# Mutating an antibody Fv against antibiotic biosynthesis monooxygenase

The target was antibiotic biosynthesis monooxygenase from Pseudomonadota.

Target sequence: MTHLIAIAATARAKANRSEELGAAFMALVAPSRAEPGSIVYELHRSTQDADLWMVYEVWASQEAFDAHLATAHLQAFLGRAPELVEGDIDIQPFVPLTRAP

Starting Fv, numbered sequentially along each chain: VH: QVQLVQSGAEVKKPGSSVKVSCKASGGSLGFSPISWVRQAPGQGLEWMGWIAPINGNTNYAQKFQGRVIITADESSNTAYMELNSLKSEDTAVYYCAKGVYDDIEEDGVITIEMKGIWGQGTMVTVSS VL: DIVLTQTPLSLPVSLGDQASISCRSSQSVRLFGGFDGVHWYLQKPGQSPKLLIYKISERVSGVPDRFSGSGSGTDFTLKISRVEAEDLGVYFCSQLNLSFIFTFGAGTKLELK

Backbone model:
């Protein structure tokens, strides 16, 4: 049985780059939602730390998430990330337990 | 269960090209990247590039940029790797590989196991 | 780009010995998702590589518990507690980054003395 995969992807902007990081994330939303395996793709900004951004994602499978990572739009974002993101992007996978498949 | 079945061995002359096929059997070629990796005799593994079949996006290792073309044909469930301007040092076994996953449920805990499947390999010999 | 350095390149053993293979990366390896981290493959003569351990320490189903993986940061280790004849072959560590670029160590040949 194939389970849905939820992702919490968190990134902290480098000094004075938070608006640019937010714009870069925003540019991912529409193309990511258009992917065949996309179920949820929602950008968030922390209410406690204006440099902290999070994308909540739900994908049809692990394979669908891998395909998402291989898209031109995400690969372009990852190429820019070293300039915008402090340290690494934190990606945490989950299996949704209460969401219907 | 998905298996990757590759085309047979080939003998080629320097300066020619080779096109190796990789067909998914027992399932779909899928959405996620299919990589090509080669291994010269007695040597290690060398990543060449990948294709994402759903959208055709590719990524090639710098060493092979300009010589390698990786394609996928969804209707035949087959990926291809073409290597041009062959040299004797291109003699190797060429593999296709992709990530494949199983959901394992045990005692109420669900984990995603990475299987990773490889084709059987295709020997390409380049000799004058 | 990440470079993976395996040591030793050749590891002669007797059956029943413990074996230990090191893999060091040129950069810290992130641990998240199903493809980040260091993975270990065994390639027997004439065969394609087979995945034994993924994400540093997770055994693929069917892999005997005499195989264990450990490590963090840049230093990773594969251990075999009691080598059996079926364990002989070449072991590769690898890393698959977020751009799906494979990096492989040069391999460690586990062979009989």
């Amino acid at each position: 049985m194939t389970h849905l995969i939820a992702i919490a992807a968190t990134a902290r902007a480098k000094a004075n780059r938070s608006e640019e990081l937010g714009a870069a994330f925003m540019a991912l939303v529409a193309p990511s939602r258009a992917e065949p395996g996309s179920i949820v793709y929602e950008l968030h900004r922390s209410t406690q730390d204006a440099d902290l951004w999070m994308v909540y994602e739900v994908w049809a499978s692990q394979e669908a998430f891998d395909a998402h990572l291989a898209t031109a739009h995400l690969q372009a974002f990852l190429g820019r990330a070293p300039e915008l993101v402090e340290g690494d992007i934190d990606i945490q996978p989950f299996v949704p337990l209460t969401r219907a498949p | 269960q998905v298996q990757l079945v590759q085309s047979g061995a080939e003998v080629k002359k320097p300066g020619s090209s080779v096109k190796v096929s990789c067909k998914a059997s027992g399932g779909s070629l899928g959405f996620s990247p299919i990589s090509w990796v080669r291994q010269a005799p007695g040597q290690g593994l060398e990543w060449m590039g990948w294709i994402a079949p759903i959208n055709g996006n590719t990524n090639y290792a710098q060493k092979f940029q300009g010589r390698v073309i990786i394609t996928a044909d969804e209707s035949s469930n087959t990926a291809y790797m073409e290597l041009n301007s062959l040299k004797s040092e291109d003699t190797a076994v060429y593999y296709c590989a992709k990530g494949v996953y199983d959901d394992i449920e045990e005692d109420g805990v669900i984990t995603i196991e990475m299987k990773g499947i490889w084709g059987q390999g295709t020997m390409v010999t380049v000799s004058s | 780009d990440i470079v993976l350095t395996q040591t030793p390149l050749s590891l002669p053993v007797s059956l029943g010995d413990q074996a230990s293979i090191s893999c060091r990366s040129s950069q810290s390896v992130r641990l998240f998702g199903g493809f980040d981290g260091v993975h270990w493959y065994l390639q027997k003569p004439g065969q394609s590589p087979k995945l034994l351990i993924y994400k540093i320490s997770e055994r693929v189903s069917g892999v005997p518990d005499r195989f264990s993986g450990s490590g963090s940061g840049t230093d990773f280790t594969l251990k075999i507690s009691r080598v059996e004849a079926e364990d002989l072959g070449v072991y590769f560590c690898s890393q698959l980054n977020l751009s799906f670029i494979f990096t492989f160590g040069a391999g460690t040949k586990l062979e009989l003395k």

All structures and binding effects described here were computed, and none was measured.

## VH G30K

The first variant put a lysine in CDR-H1 in place of VH G30, which had no consistent contact with the target. Predicted binding was greatly reduced, and the starting Fv remained the working design.

The variant could not be placed on the target with confidence, so its contacts offered no explanation. Glycine allows backbone angles that other residues resist, and the loop may have needed that freedom or lacked room for a long, charged side chain.

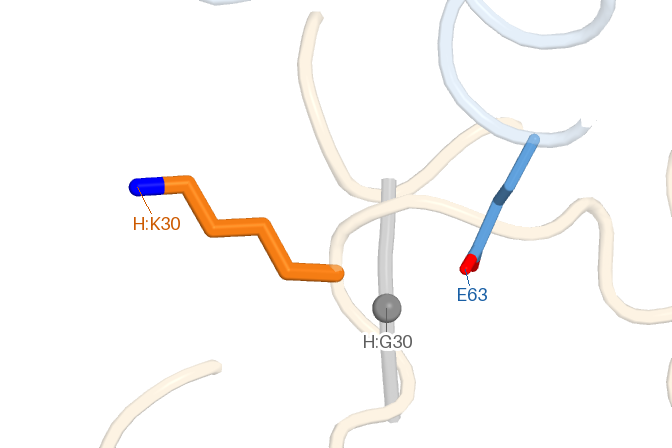
VH G30K laid onto the earlier design's pose near target E63, with the old side chain in gray, the new one in orange and the target's residues in blue. These views use one predicted model apiece and draw its polar contacts as dashes; a bond that most other predictions lack is treated as absent in the text.

## VH G99R

VH G99, a CDR-H3 glycine that also lacked a stable target contact, was changed to arginine. This variant scored above the starting Fv and became the working design.

VH R99 formed a salt bridge with target D66, a helix residue that the antibody already contacted through VH Y101 and VL F100. The gain probably came from bringing a positive charge within reach of this acidic residue in the middle of the site.

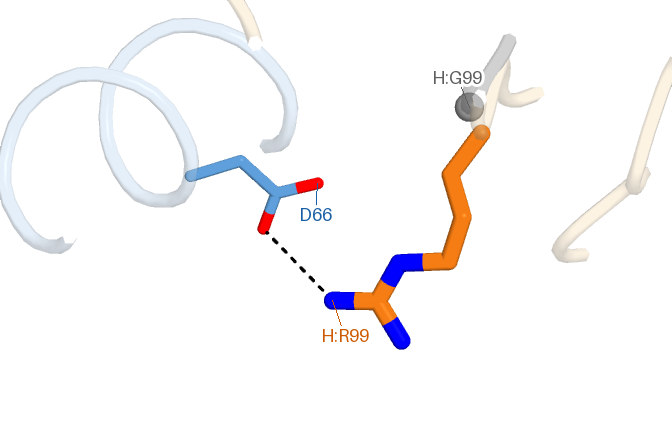
VH G99R with target D66.

## VL G33V

In CDR-L1, valine replaced VL G33, which had no regular partner on the target. Predicted binding was essentially unchanged, and the mutation was not kept.

VL V33 rested against target I91 and P93, both in a strand. Valine suits such nonpolar neighbors, yet the added contact brought no clear benefit. One possibility is that fitting a branched residue into the loop cost about as much as the packing returned.

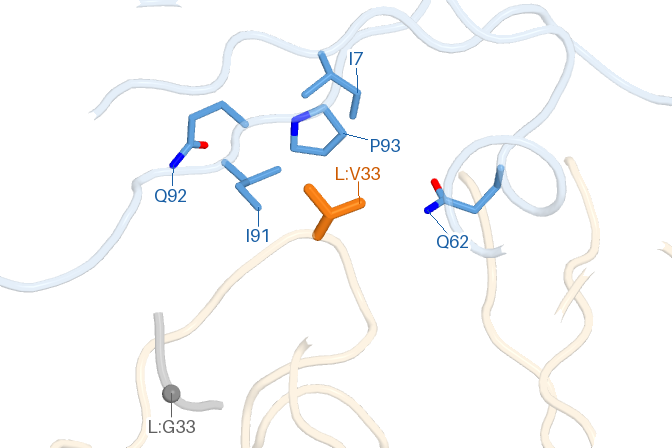
VL G33V, with the old binder laid onto the new pose, beside target I7, Q62, I91, Q92 and P93.

## VH V100T

VH V100 in CDR-H3 made no lasting contact with the target and was exchanged for threonine, which has a similar shape but carries a hydroxyl. The mutation was predicted to be tolerated, with no advantage, so the working design retained valine.

VH T100 did not engage the target either. With no partner there for the hydroxyl, the extra polarity presumably had little to offer.

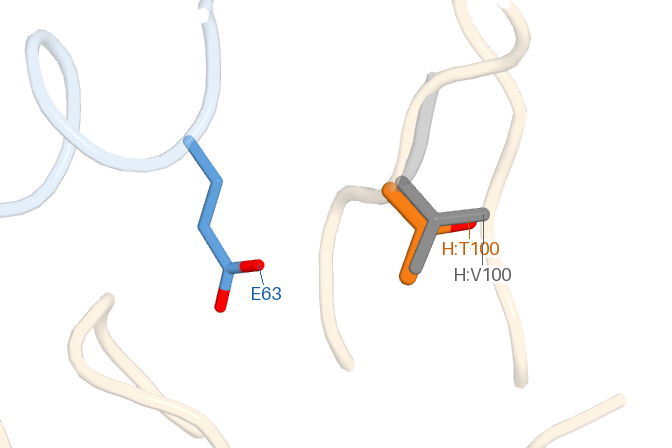
VH V100T with target E63.

## VL F35V

The ring of VL F35 in CDR-L1 lay against target L69, and this variant reduced it to a valine. It scored about level with the working design and was set aside.

VL V35 only grazed target D66 and L69. That so much of the contact could go without a clear penalty suggests that the ring contributed little to predicted binding.

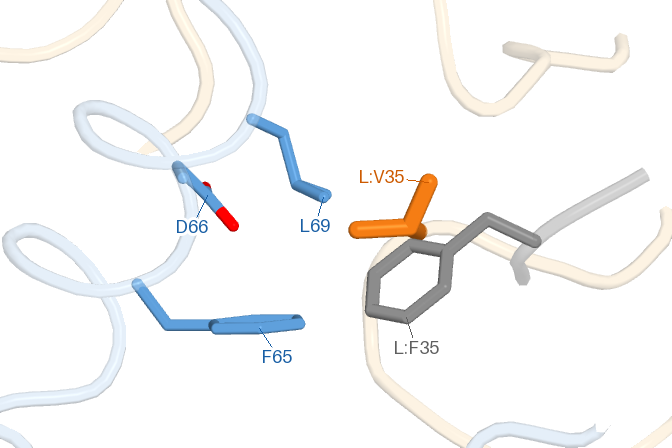
VL F35V, with the old binder laid onto the new pose, beside target F65, D66 and L69.

## VH N55D

VH N55 in CDR-H2, which just brushed target T71, was mutated to aspartate. The modelled interaction got stronger, and the working design now carried VH N55D/G99R.

VH D55 sat against target T71 and made a hydrogen bond to the backbone of target A72, where a loop gives way to a helix. Backbone NH groups at the start of a helix often lack partners, so a negatively charged acceptor is a plausible match.

Contacts also appeared nearby: VH F31 met target P36, and VH I54 reached target E35 and A67. The benefit may therefore have included a closer fit of CDR-H1 and CDR-H2 as well as the hydrogen bond itself.

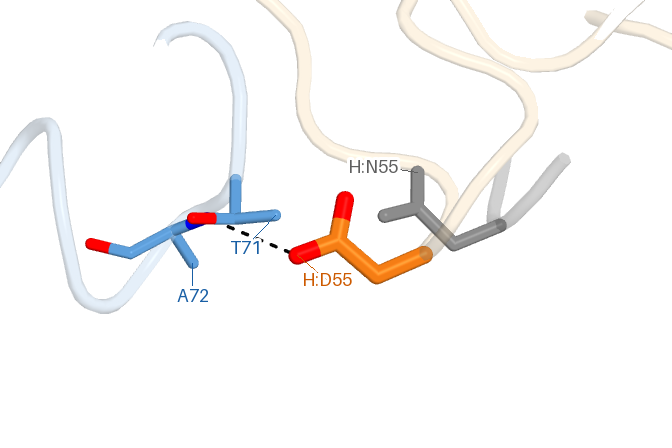
VH N55D with target T71 and A72.

## VH S32R

In the working design, the small VH S32 of CDR-H1 was tucked against target D66 and A67. Replacing it with arginine was predicted to be severely damaging, and serine stayed.

VH R32 contacted target E63 and formed a salt bridge with target D66, but lost the contact with target A67. The charge pairing looked attractive, so the likelier problem was size. A long side chain at a position already touching the helix may have disturbed the fit of the surrounding loops.

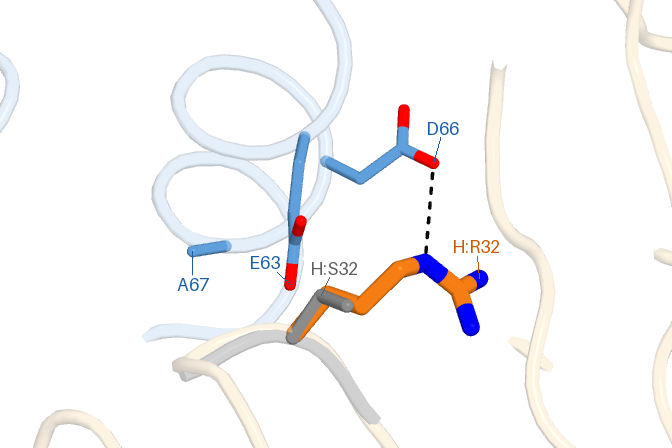
VH S32R with target E63, D66 and A67.

## VH K98R

Arginine next replaced VH K98 at the base of CDR-H3. The lysine had formed a salt bridge with target E63 in the starting Fv but held no consistent contact in the working design. Predicted binding stayed about the same, and the mutation was not carried forward.

VH R98 restored the salt bridge to target E63. Charged groups give up favorable interactions with water when they pair, which may explain why this bridge yielded no net gain.

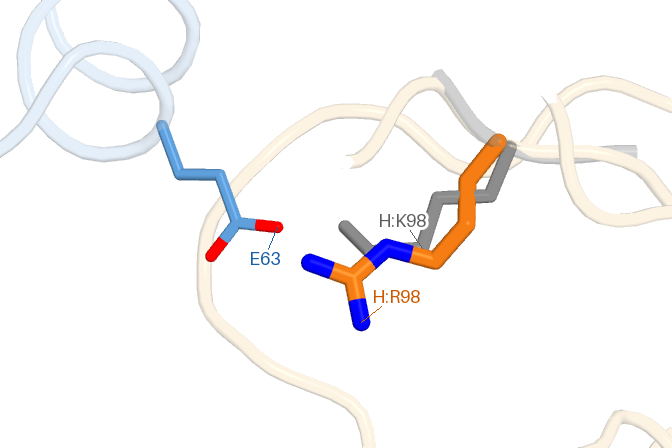
VH K98R with target E63.

## VL G34S

VL G34 in CDR-L1 had no persistent target contact and was changed to serine. The variant was expected to be neither a stronger nor a weaker binder, leaving the working design as it was.

VL S34 likewise found no steady partner on the target. The loop apparently accommodated a small side chain here without consequence for the interface.

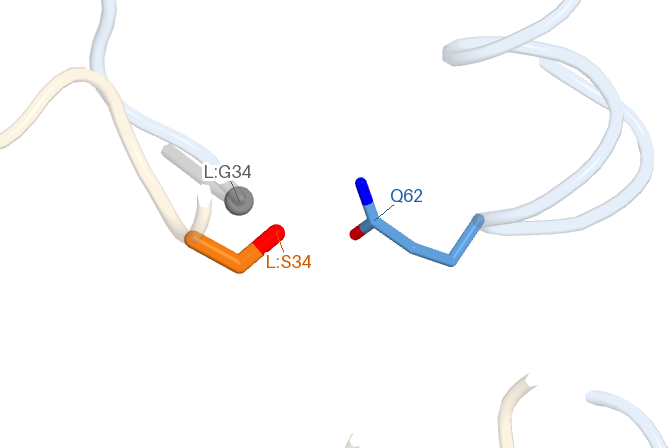
VL G34S with target Q62.

## VL R30N

VL R30 in CDR-L1 lay against D88 in a target loop and formed a salt bridge with it. An asparagine at this position left predicted binding roughly unchanged, and the working design kept its arginine.

The shorter, neutral VL N30 made only glancing contact with target D88, and the salt bridge was gone. This ion pair seems to have been dispensable, perhaps because water screened its charges.

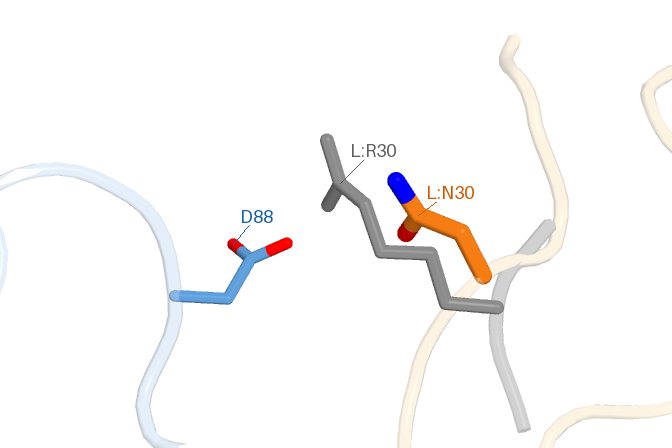
VL R30N with target D88.

## VH E105I

VH E105 in CDR-H3, in marginal contact with target H3, was replaced by isoleucine. The modelled interaction was about as strong as before, so the mutation was not adopted.

VH I105 packed against target M1 and H3 at the N-terminus. Chain ends are often mobile, and nonpolar contact with this one may have been too loose to matter.

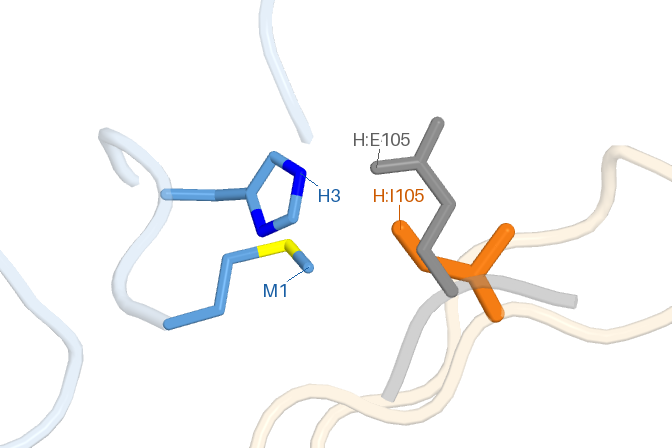
VH E105I with target M1 and H3.

## VH I110V

Further along CDR-H3, VH I110 contacted target H3 and V95. Trimming it to valine was predicted to be tolerated but brought no improvement, and isoleucine was retained.

VH V110 reached the same target residues. The slightly smaller branched side chain appeared sufficient to cover this patch.

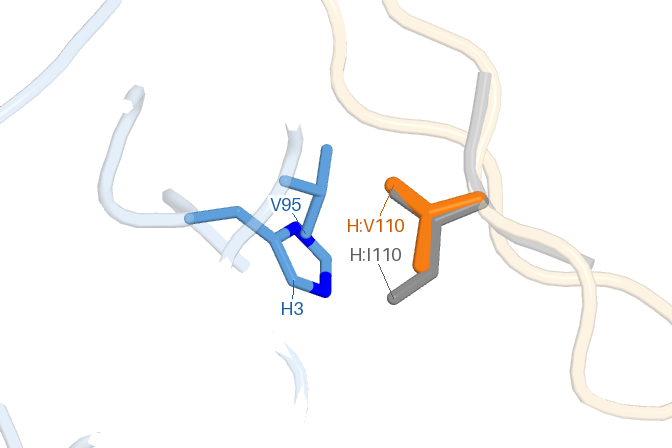
VH I110V with target H3 and V95.

## VH S32K

This variant placed lysine at VH S32, the CDR-H1 serine resting on target D66 and A67. It scored far below the working design and was discarded.

VH K32 touched target E63, D66 and A67 and made a salt bridge with D66. Unlike arginine, it preserved the contact with target A67, so losing that contact could not account for both results. The shared feature was a long, positively charged side chain, which probably fitted too poorly for a salt bridge to compensate.

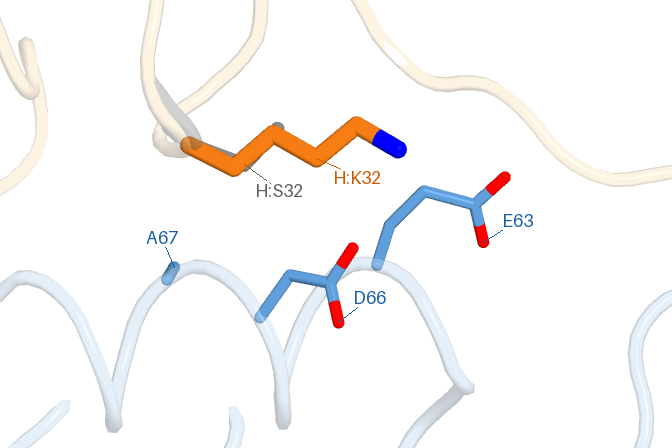
VH S32K with target E63, D66 and A67.

## VL F100W

VL F100 in CDR-L3 lay across target D66, L69 and A70, and was enlarged to tryptophan. There was no appreciable change in predicted binding, and phenylalanine remained in the working design.

VL W100 covered the same helix residues. Either aromatic ring seemed to suit this surface, with the larger one finding no additional partner.

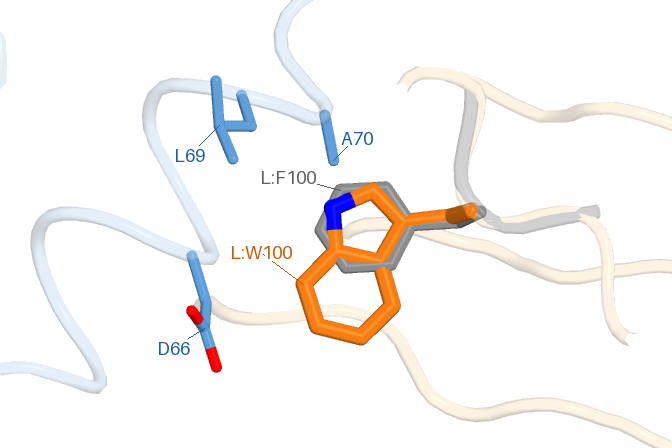
VL F100W with target D66, L69 and A70.

## VH F31Y

VH F31 in CDR-H1, whose ring leaned on target P36, was mutated to tyrosine. The variant scored on a par with the working design and was not taken forward.

VH Y31 kept the contact with target P36. Aromatic rings commonly pack well against proline, and the added hydroxyl apparently neither helped nor interfered.

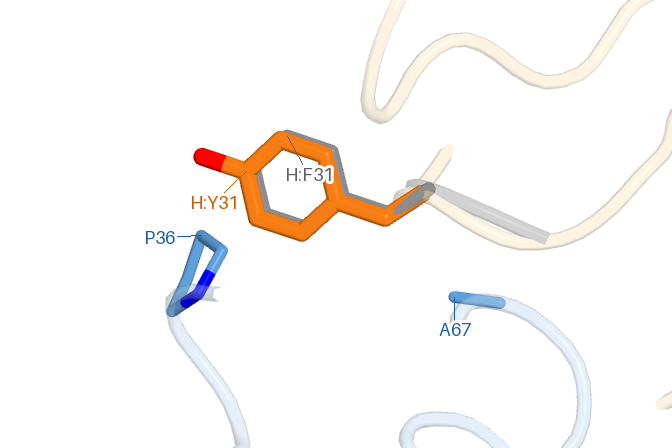
VH F31Y with target P36 and A67.

## The final design

The best design overall was VH N55D/G99R, with VL unchanged. It was expected to be a much stronger binder than the starting Fv, and its interface was predicted with confidence.

Final sequence: VH: QVQLVQSGAEVKKPGSSVKVSCKASGGSLGFSPISWVRQAPGQGLEWMGWIAPIDGNTNYAQKFQGRVIITADESSNTAYMELNSLKSEDTAVYYCAKRVYDDIEEDGVITIEMKGIWGQGTMVTVSS VL: DIVLTQTPLSLPVSLGDQASISCRSSQSVRLFGGFDGVHWYLQKPGQSPKLLIYKISERVSGVPDRFSGSGSGTDFTLKISRVEAEDLGVYFCSQLNLSFIFTFGAGTKLELK

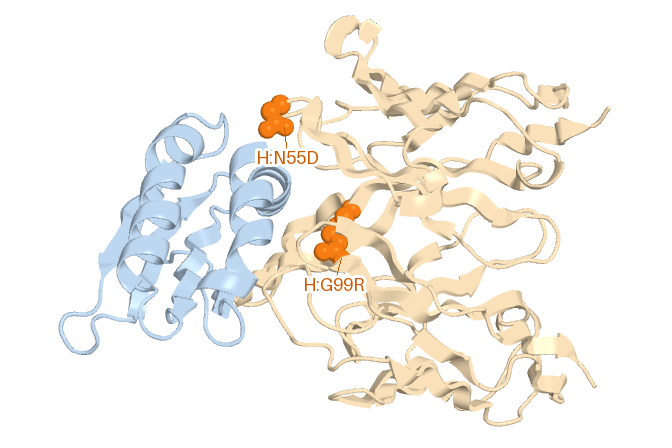
The whole final complex, with the target in pale blue, the binder in pale orange and the side chains of VH N55D/G99R as orange spheres.

## What this target wants from a binder

The predictions favored a binder centered on the largely helical stretch from target Q62 to A72. VH Y101 hydrogen-bonded to target D66, VL F100 lay across the helix, and VH P33, W50 and A52 surrounded target A70, whose backbone bonded to VH N57. Around this core, VH I54 packed against target E35, P36, A67 and T71, VH D103 bonded to target H3, and VL L98 and S99 bonded to target Q75. Of these binder positions only VL 100 was varied, so the importance of the others was inferred from contacts alone.

The favored substitutions were aspartate at VH 55, facing the backbone of target A72, and arginine at VH 99. The arginine paired with target D66 when introduced, but that bridge was not among the final model's contacts, so its role remained less certain.

Either aromatic residue tested served at VH 31 and VL 100, as did isoleucine or valine at VH 110. Extra nonpolar contact from VL 33 or VH 105 made little difference, and neither did gaining a salt bridge to target E63 or losing one to target D88.

The predictions favored keeping glycine at VH 30 and serine at VH 32, and avoiding lysine at either position or arginine at VH 32. A salt bridge to target D66 accompanied both a gain and large losses in predicted binding, so a positive charge seemed useful only where there was room for the side chain carrying it.